Biochemist: What are we looking at? The target is a MoaD/ThiS family protein from Micrococcales, possibly one domain of a longer chain, and the binder is a nanobody.
Target sequence: MDGTTTLTVRYFAAASASADCEQEVLTVPAAPTVGHVTAAVLAAHPGLEALLALCSVLADGRLLRDPDAPLDGATTVDVLPPFAGG
Starting nanobody: QVQLVESGGGLAKPGGSLRLSCVATGTIFNVIYRGWYRQAPGKDRELVAEIYSLGSTNYADSVKGRFTISRDDAKNAVYLQMSDLKSEDTAVYYCNIAIVYYEGGTPLLEEYWGQGTRVTVSS

The predicted pose of the binder on its target:
Amino acid sequence: MDGTTTLTVRYFAAASASADCEQEVLTVPAAPTVGHVTAAVLAAHPGLEALLALCSVLADGRLLRDPDAPLDGATTVDVLPPFAGG
Amino acid sequence: QVQLVESGGGLAKPGGSLRLSCVATGTIFNVIYRGWYRQAPGKDRELVAEIYSLGSTNYADSVKGRFTISRDDAKNAVYLQMSDLKSEDTAVYYCNIAIVYYEGGTPLLEEYWGQGTRVTVSS
Repeated sequence: MDGTTTLTVRYFAAASASADCEQEVLTVPAAPTVGHVTAAVLAAHPGLEALLALCSVLADGRLLRDPDAPLDGATTVDVLPPFAGG
Repeated sequence: QVQLVESGGGLAKPGGSLRLSCVATGTIFNVIYRGWYRQAPGKDRELVAEIYSLGSTNYADSVKGRFTISRDDAKNAVYLQMSDLKSEDTAVYYCNIAIVYYEGGTPLLEEYWGQGTRVTVSS
């Protein structure tokens, strides 16, 4: 299907534990935004909904603060809760 | 090194307002968490308000509707607007932030606390 691309999504700390997954490849629309990524993560891991609202999304190490923010060609996304759960 | 500078504390009357500020100085990193905590004499430190990187907020029940947390990402700052102050709001207020930096492609998280700003509410 034209109009999609793939991203490597890495999960850290509580997000990794909740997803039971350290990293995976997800399909998103082409020219994806943070909102597309969080929707794909939630579709793959419905139990993450509450935790994901507290997480940060970093595209190739760049913090994205806005659901409409474009990933601008990034290929890796890190999902990081604000602390390790301590 | 990152340092947090809190300001805006002081004396207020019941029903009054104060605005607390916390500005991170030093090397700029991705700030992923901002919180305000308080500690009254003889009590444990408690969460007052927090804001996460995608904009979610959380407030202690005792301050809901009276306090508002906000942020300025360009200044690495967090604010607490306190309205309708009560004597039970008397405490030292502490700023807490978490940042992320990468080392060898791995994100590392670091937490910082301010030294506190005193708020006193009395007639």
Where does the nanobody sit?

Structural biologist: On a largely greasy patch of the target, with L54, L58, L63, L80, P82 and F83 exposed. Polar handles lie around it: R10, R65, D78 and the backbone at A53, G61 and the C-terminal G85 and G86. Proteins of this family are typically small sulfur carriers that work through that glycine tail. On the nanobody, numbered sequentially along the chain, CDR1 covers the target's L58 and L63, CDR2 reaches L54 and P82, and CDR3 spans R10, D78, L80 and F83. Framework D73 forms a salt bridge with the target's R65. Every structure and every binding effect we discuss is computed, not measured.

Biochemist: Start with L109→Y in CDR3. What does L109 do, and what follows?

Structural biologist: L109 rests against the target's F83 and makes no hydrogen bond. The predicted effect of the mutation is positive, so Y109 is carried forward into the running best. Y109 keeps the F83 contact, and its side chain adds a hydrogen bond to the backbone of the target's P81. Probably the tyrosine helps by being both aromatic and polar at its tip, where leucine is only greasy.

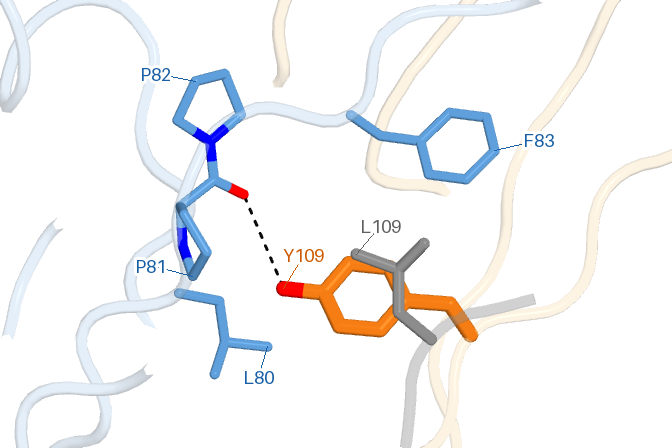
Close-up of L109→Y, with the old side chain in gray, the new one in orange and the target's L80, P81, P82 and F83 in blue. Throughout, dashed lines are the polar contacts of just the one model drawn; a bond that most other predictions lack is treated as absent in the text.

Biochemist: Next is Y33→L in CDR1. The old tyrosine also lies against F83, doesn't it?

Structural biologist: It does, and that is its only listed contact. The predicted effect is neutral, and Y33 stays. L33 has just a marginal contact with the target's P82, and the nanobody's I32, A98 and E111 each lose a contact as well. Since so much contact goes at no predicted cost, Y33 probably contributes little.

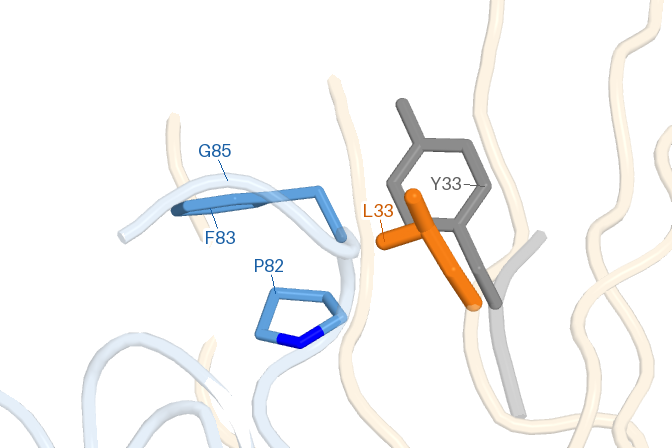
Close-up of Y33→L beside the target's P82, F83 and G85.

Biochemist: Y102→N shortens a CDR3 side chain. What is at stake there?

Structural biologist: Y102 lies over the target's L58, G61 and D78, and also hydrogen-bonds to D78. The predicted effect is negative, so Y102 is kept. N102 touches only G61, and N30 nearby loses its contact with L58 and a hydrogen bond to the backbone of L63. Asparagine is polar but small and not aromatic, so it likely cannot cover the same surface.

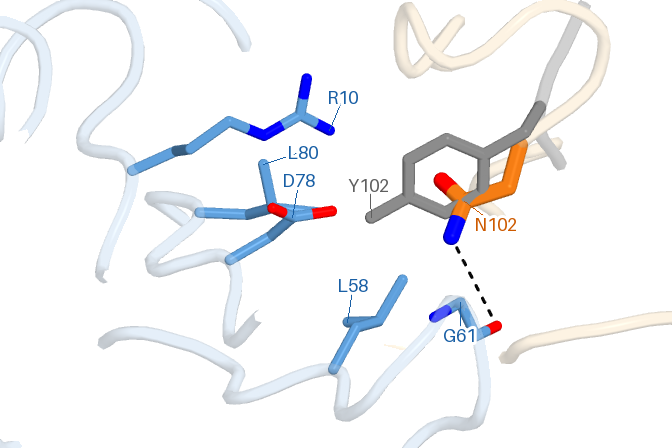
Close-up of Y102→N, with the target's R10, L58, G61, D78 and L80 drawn.

Biochemist: Then N30 itself, in CDR1: N30→S.

Structural biologist: In the running best, N30 touches the target's L58 and L63, and its side chain hydrogen-bonds to the backbone of G61 and L63. For this mutant the predicted effect is neutral, and N30 remains. S30 keeps only the contact with L63. The lost hydrogen bonds seem to be worth little in the prediction, perhaps because water can satisfy the same polar groups.

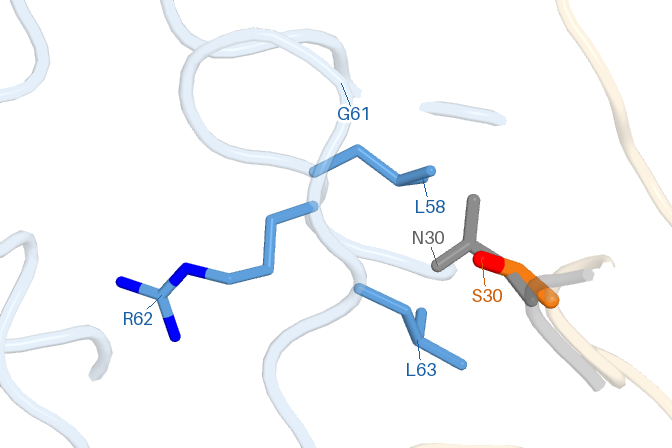
Close-up of N30→S near the target's L58, G61, R62 and L63.

Biochemist: What about E111→D, which keeps the negative charge in CDR3 but shortens the side chain?

Structural biologist: E111 leans on the target's F83 at this stage. The mutation is predicted to be neutral and isn't adopted. D111 has no lasting contact with the target, and G105 loses its backbone hydrogen bond to R10, while the nanobody's S53 gains one to the backbone of C55. The retained charge may be part of why the change is tolerated, though the contacts don't settle it.

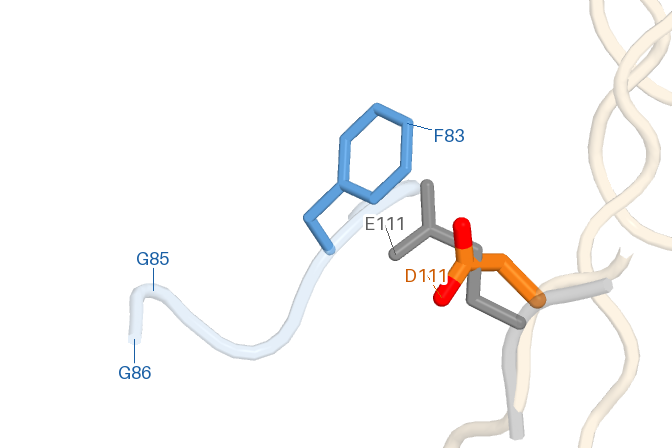
Close-up of E111→D, with the target's F83, G85 and G86 drawn.

Biochemist: Back to position 109, with Y109→R. Now the side chain is long and charged instead of aromatic.

Structural biologist: Y109 is holding F83 and the backbone of P81. The predicted effect of the swap is neutral, so Y109 stays. R109 still touches F83, and its side chain hydrogen-bonds to the backbone of the target's P82 and F83 instead. Arginine is also long with a polar end, which may be why it can stand in for tyrosine, even though Y33, A98 and E111 lose their contacts with F83.

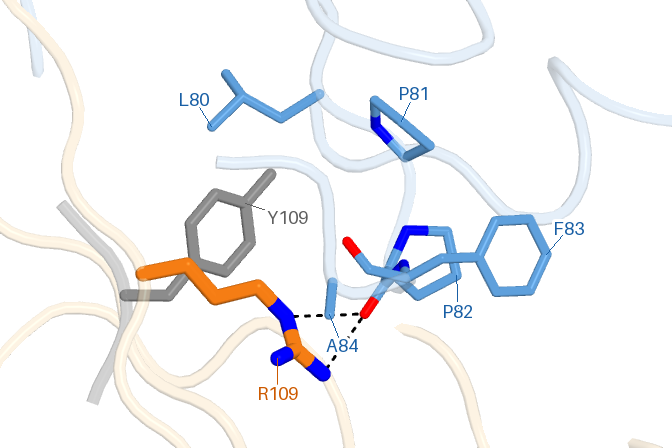
Close-up of Y109→R against the target's L80, P81, P82, F83 and A84.

Biochemist: And Y109→A, which cuts that side chain down to a methyl group?

Structural biologist: The same two interactions are at risk, and here the predicted effect is negative. Y109 is retained. A109 still touches F83 but has no hydrogen bond to P81. Alanine is probably too small to fill the space and has nothing polar to offer.

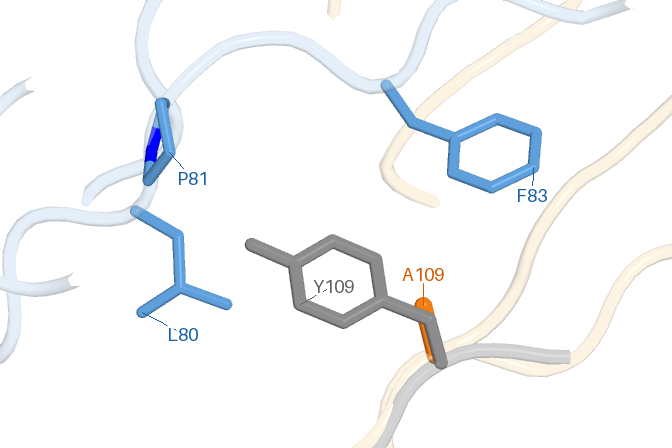
Close-up of Y109→A, showing the target's L80, P81 and F83.

Biochemist: N30→R goes the other way from serine, towards something larger and positively charged. Does the target care?

Structural biologist: Not by this prediction: the effect is neutral, and N30 is kept. R30 still touches L58 and L63 and still hydrogen-bonds to the backbone of G61, but not to that of L63. Around it the changes are mixed, with the nanobody's L54 and R71 gaining contacts while I32, A98 and Y102 each lose one. With the main contacts largely preserved, little net change is a reasonable result.

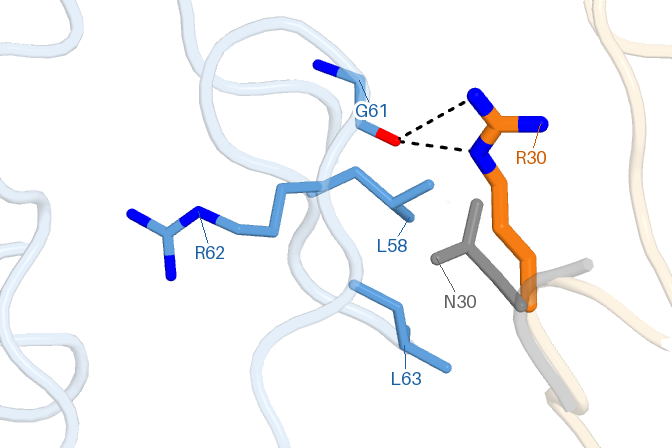
Close-up of N30→R near the target's L58, G61, R62 and L63.

Biochemist: G105→E puts a negative charge close to the target's R10. What was the glycine doing?

Structural biologist: G105 makes a hydrogen bond to R10 through its own backbone. The mutant is predicted to be neutral, and glycine stays. E105 keeps that backbone bond and adds a salt bridge with R10, while S53 elsewhere loses its contact with L63. The new charge pair may be offset by the cost of stripping water from both partners.

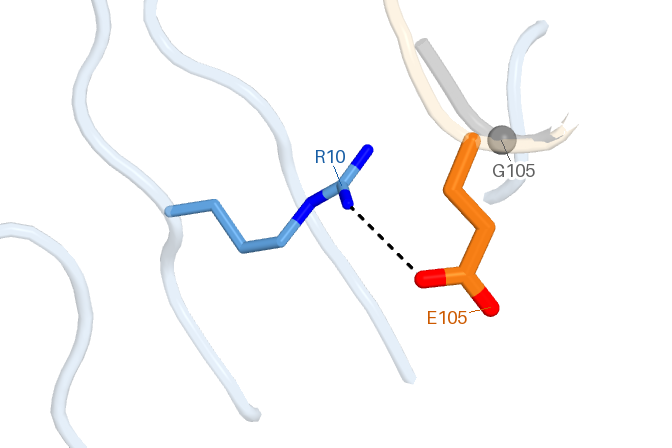
Close-up of G105→E facing the target's R10.

Biochemist: In CDR2, Y52→G removes a whole aromatic side chain. What does Y52 cover?

Structural biologist: It covers the target's L54 and P82. Even so, the predicted effect is neutral, and Y52 is left in place. G52 grazes L54 at most, and N30 loses several contacts, but I32 and Y33 now reach P82 and E50 reaches L54. Those neighbors may compensate by covering the same greasy surface.

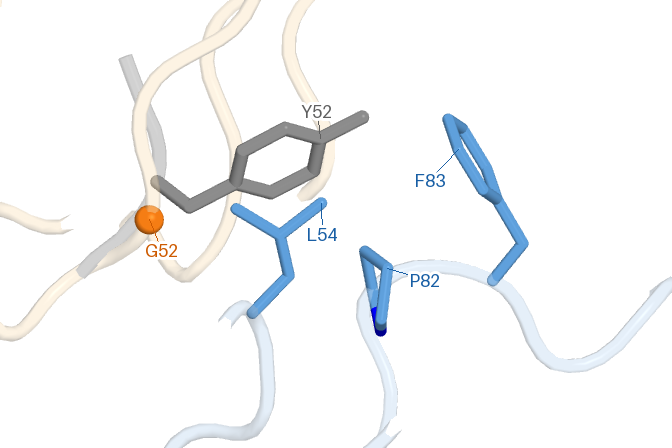
Close-up of Y52→G, with the target's L54, P82 and F83 drawn.

Biochemist: S56→I, also in the nanobody's CDR2, trades a polar side chain for a greasy one.

Structural biologist: The nanobody's S56 hydrogen-bonds through its side chain to the backbone of the target's A53. The predicted effect is neutral again, so the serine remains. I56 gives up that bond and lies against A53 and L54 instead, while Y109 loses its bond to P81. A greasy contact probably replaces a polar one at about equal value.

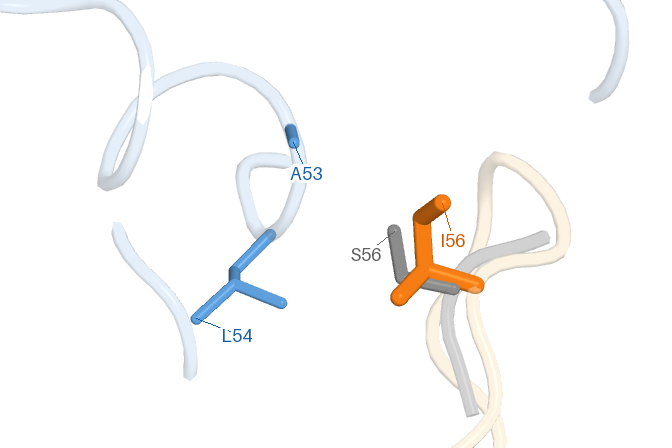
Close-up of S56→I beside the target's A53 and L54.

Biochemist: A98→I enlarges a small CDR3 residue. What does the alanine touch?

Structural biologist: The target's F83, and nothing else. The predicted effect is positive, so I98 joins Y109 in the running best. I98 touches F83 too, while Y33 and E111 give up their contacts with it. Isoleucine offers more greasy surface than alanine, which likely suits the phenylalanine better.

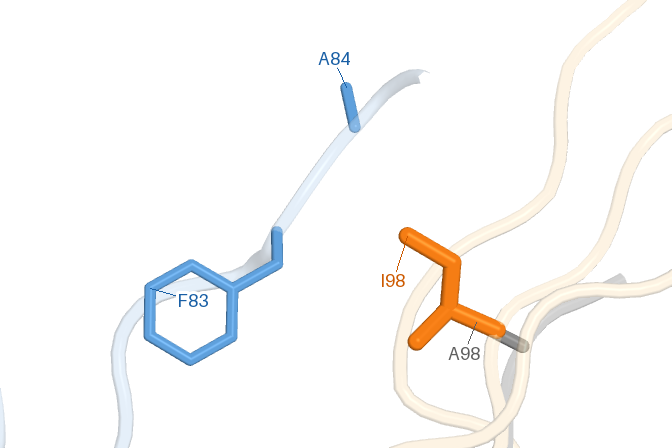
Close-up of A98→I, with the target's F83 and A84 drawn.

Biochemist: With I98 in place, what does Y109→A do now?

Structural biologist: Y109 still touches F83 and hydrogen-bonds to the backbone of P81. The predicted effect is strongly negative, and Y109 stays. As before, A109 keeps F83 and loses the bond. The same shortage of size and polarity probably applies. The penalty is larger than it was before I98, but the contacts don't show why.

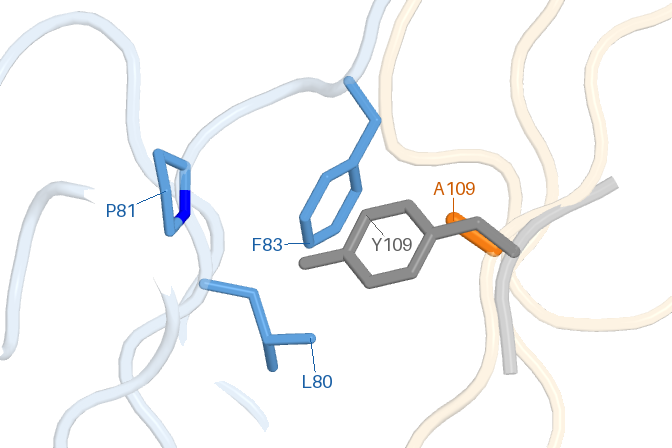
Close-up of Y109→A in the I98 background, with the target's L80, P81 and F83 drawn.

Biochemist: Y52→R keeps a long side chain in CDR2 but adds a positive charge. Does it hold L54 and P82?

Structural biologist: It holds both, yet the predicted effect is negative, and Y52 is retained. The nanobody's L54 even gains a contact with the target's D66. The contacts don't explain this result. One possibility is that a charged group is a poor match for a greasy patch.

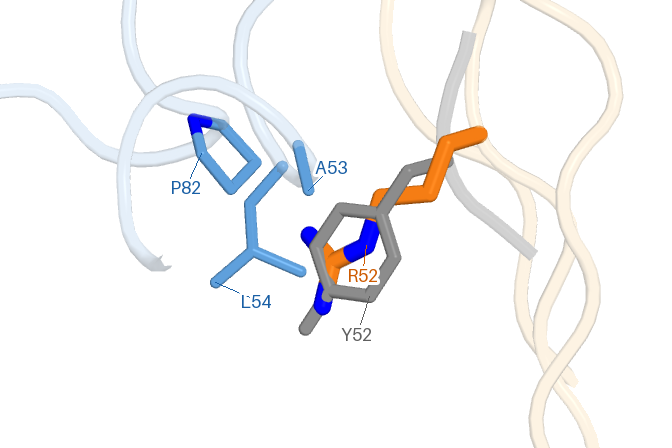
Close-up of Y52→R over the target's A53, L54 and P82.

Biochemist: E111→L removes the charge altogether. What is E111 doing in the running best?

Structural biologist: Its side chain now hydrogen-bonds to the backbone of the target's G85 and G86, and it rests on G85. The predicted effect of the mutation is negative, so E111 stays. L111 settles into no stable contact with the target. Leucine cannot make those hydrogen bonds, which is the likely reason.

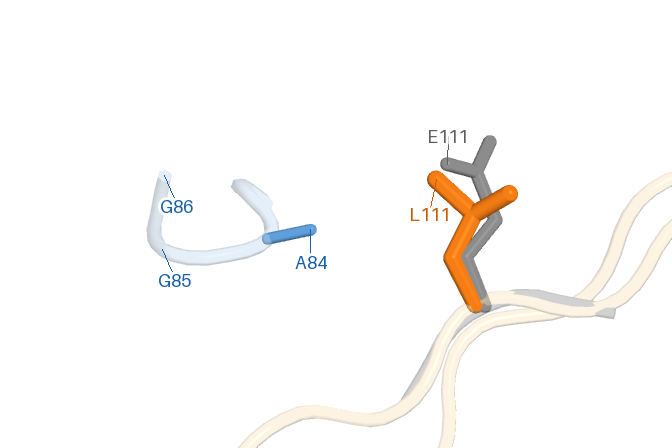
Close-up of E111→L near the target's A84, G85 and G86.

Biochemist: And Y109→V, a greasy side chain of middling size?

Structural biologist: Y109's contacts with F83 and P81 are again the ones in play. The predicted effect is negative, and the tyrosine stays. V109 touches F83 but makes no bond to P81, and N30 loses two interactions. The nanobody's R34 also moves away from the like-charged R65, which evidently doesn't rescue the mutant. Valine probably falls short as alanine does, in reach and polarity.

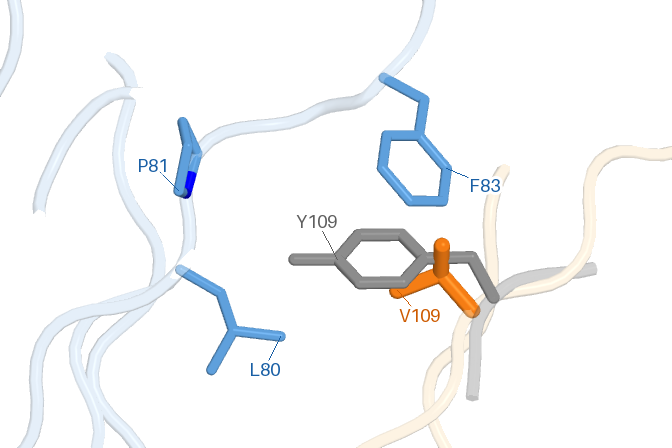
Close-up of Y109→V, with the target's L80, P81 and F83 drawn.

Biochemist: So which design stands at the end?

Structural biologist: The one carrying L109→Y/A98→I. Its predicted effect relative to the starting nanobody is strongly positive, though the modelled interface is only moderately confident.
Final nanobody: QVQLVESGGGLAKPGGSLRLSCVATGTIFNVIYRGWYRQAPGKDRELVAEIYSLGSTNYADSVKGRFTISRDDAKNAVYLQMSDLKSEDTAVYYCNIIIVYYEGGTPLYEEYWGQGTRVTVSS

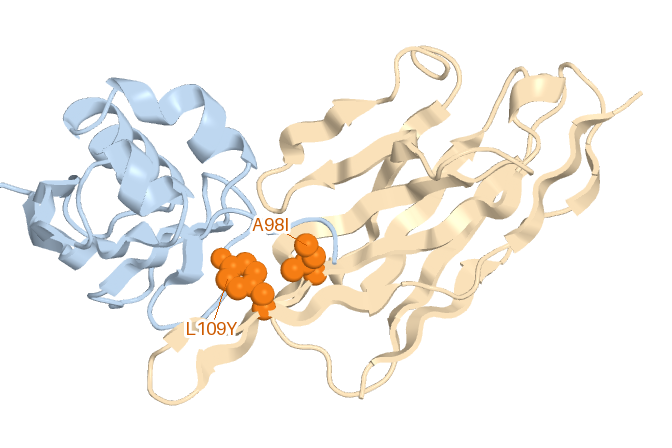
The whole final complex, with the target in pale blue, the nanobody in pale orange and the side chains at 98 and 109, which differ from the start, as orange spheres.

Biochemist: What does this target want from a binder?

Structural biologist: The predictions favor a CDR3 that grips F83 and the backbone beside it. Position 109 needs a long side chain with a polar end: tyrosine does best, arginine matches it in the one background tried, and leucine, valine and alanine all fall behind. Position 98 favors isoleucine over alanine, the only two compared. Position 102 favors a large aromatic that also bonds to D78, and asparagine is a poor substitute.

Biochemist: And the rest of the surface?

Structural biologist: At 111, keep an acid near the glycine tail. Glutamate is the safe choice and leucine is best avoided; aspartate looked neutral, but only before I98 was present. At 52, avoid arginine. Tyrosine is the sensible default, although glycine also looked neutral before I98. Positions 30, 33, 56 and 105 tolerated everything tried, so they offer freedom rather than gains, and the added salt bridge to R10 is a reminder that an extra contact need not improve predicted binding. D73 against R65, and V100 and P107 against L80, look useful in the model but were never varied, so their worth remains open. So does whether any of these nanobodies really binds.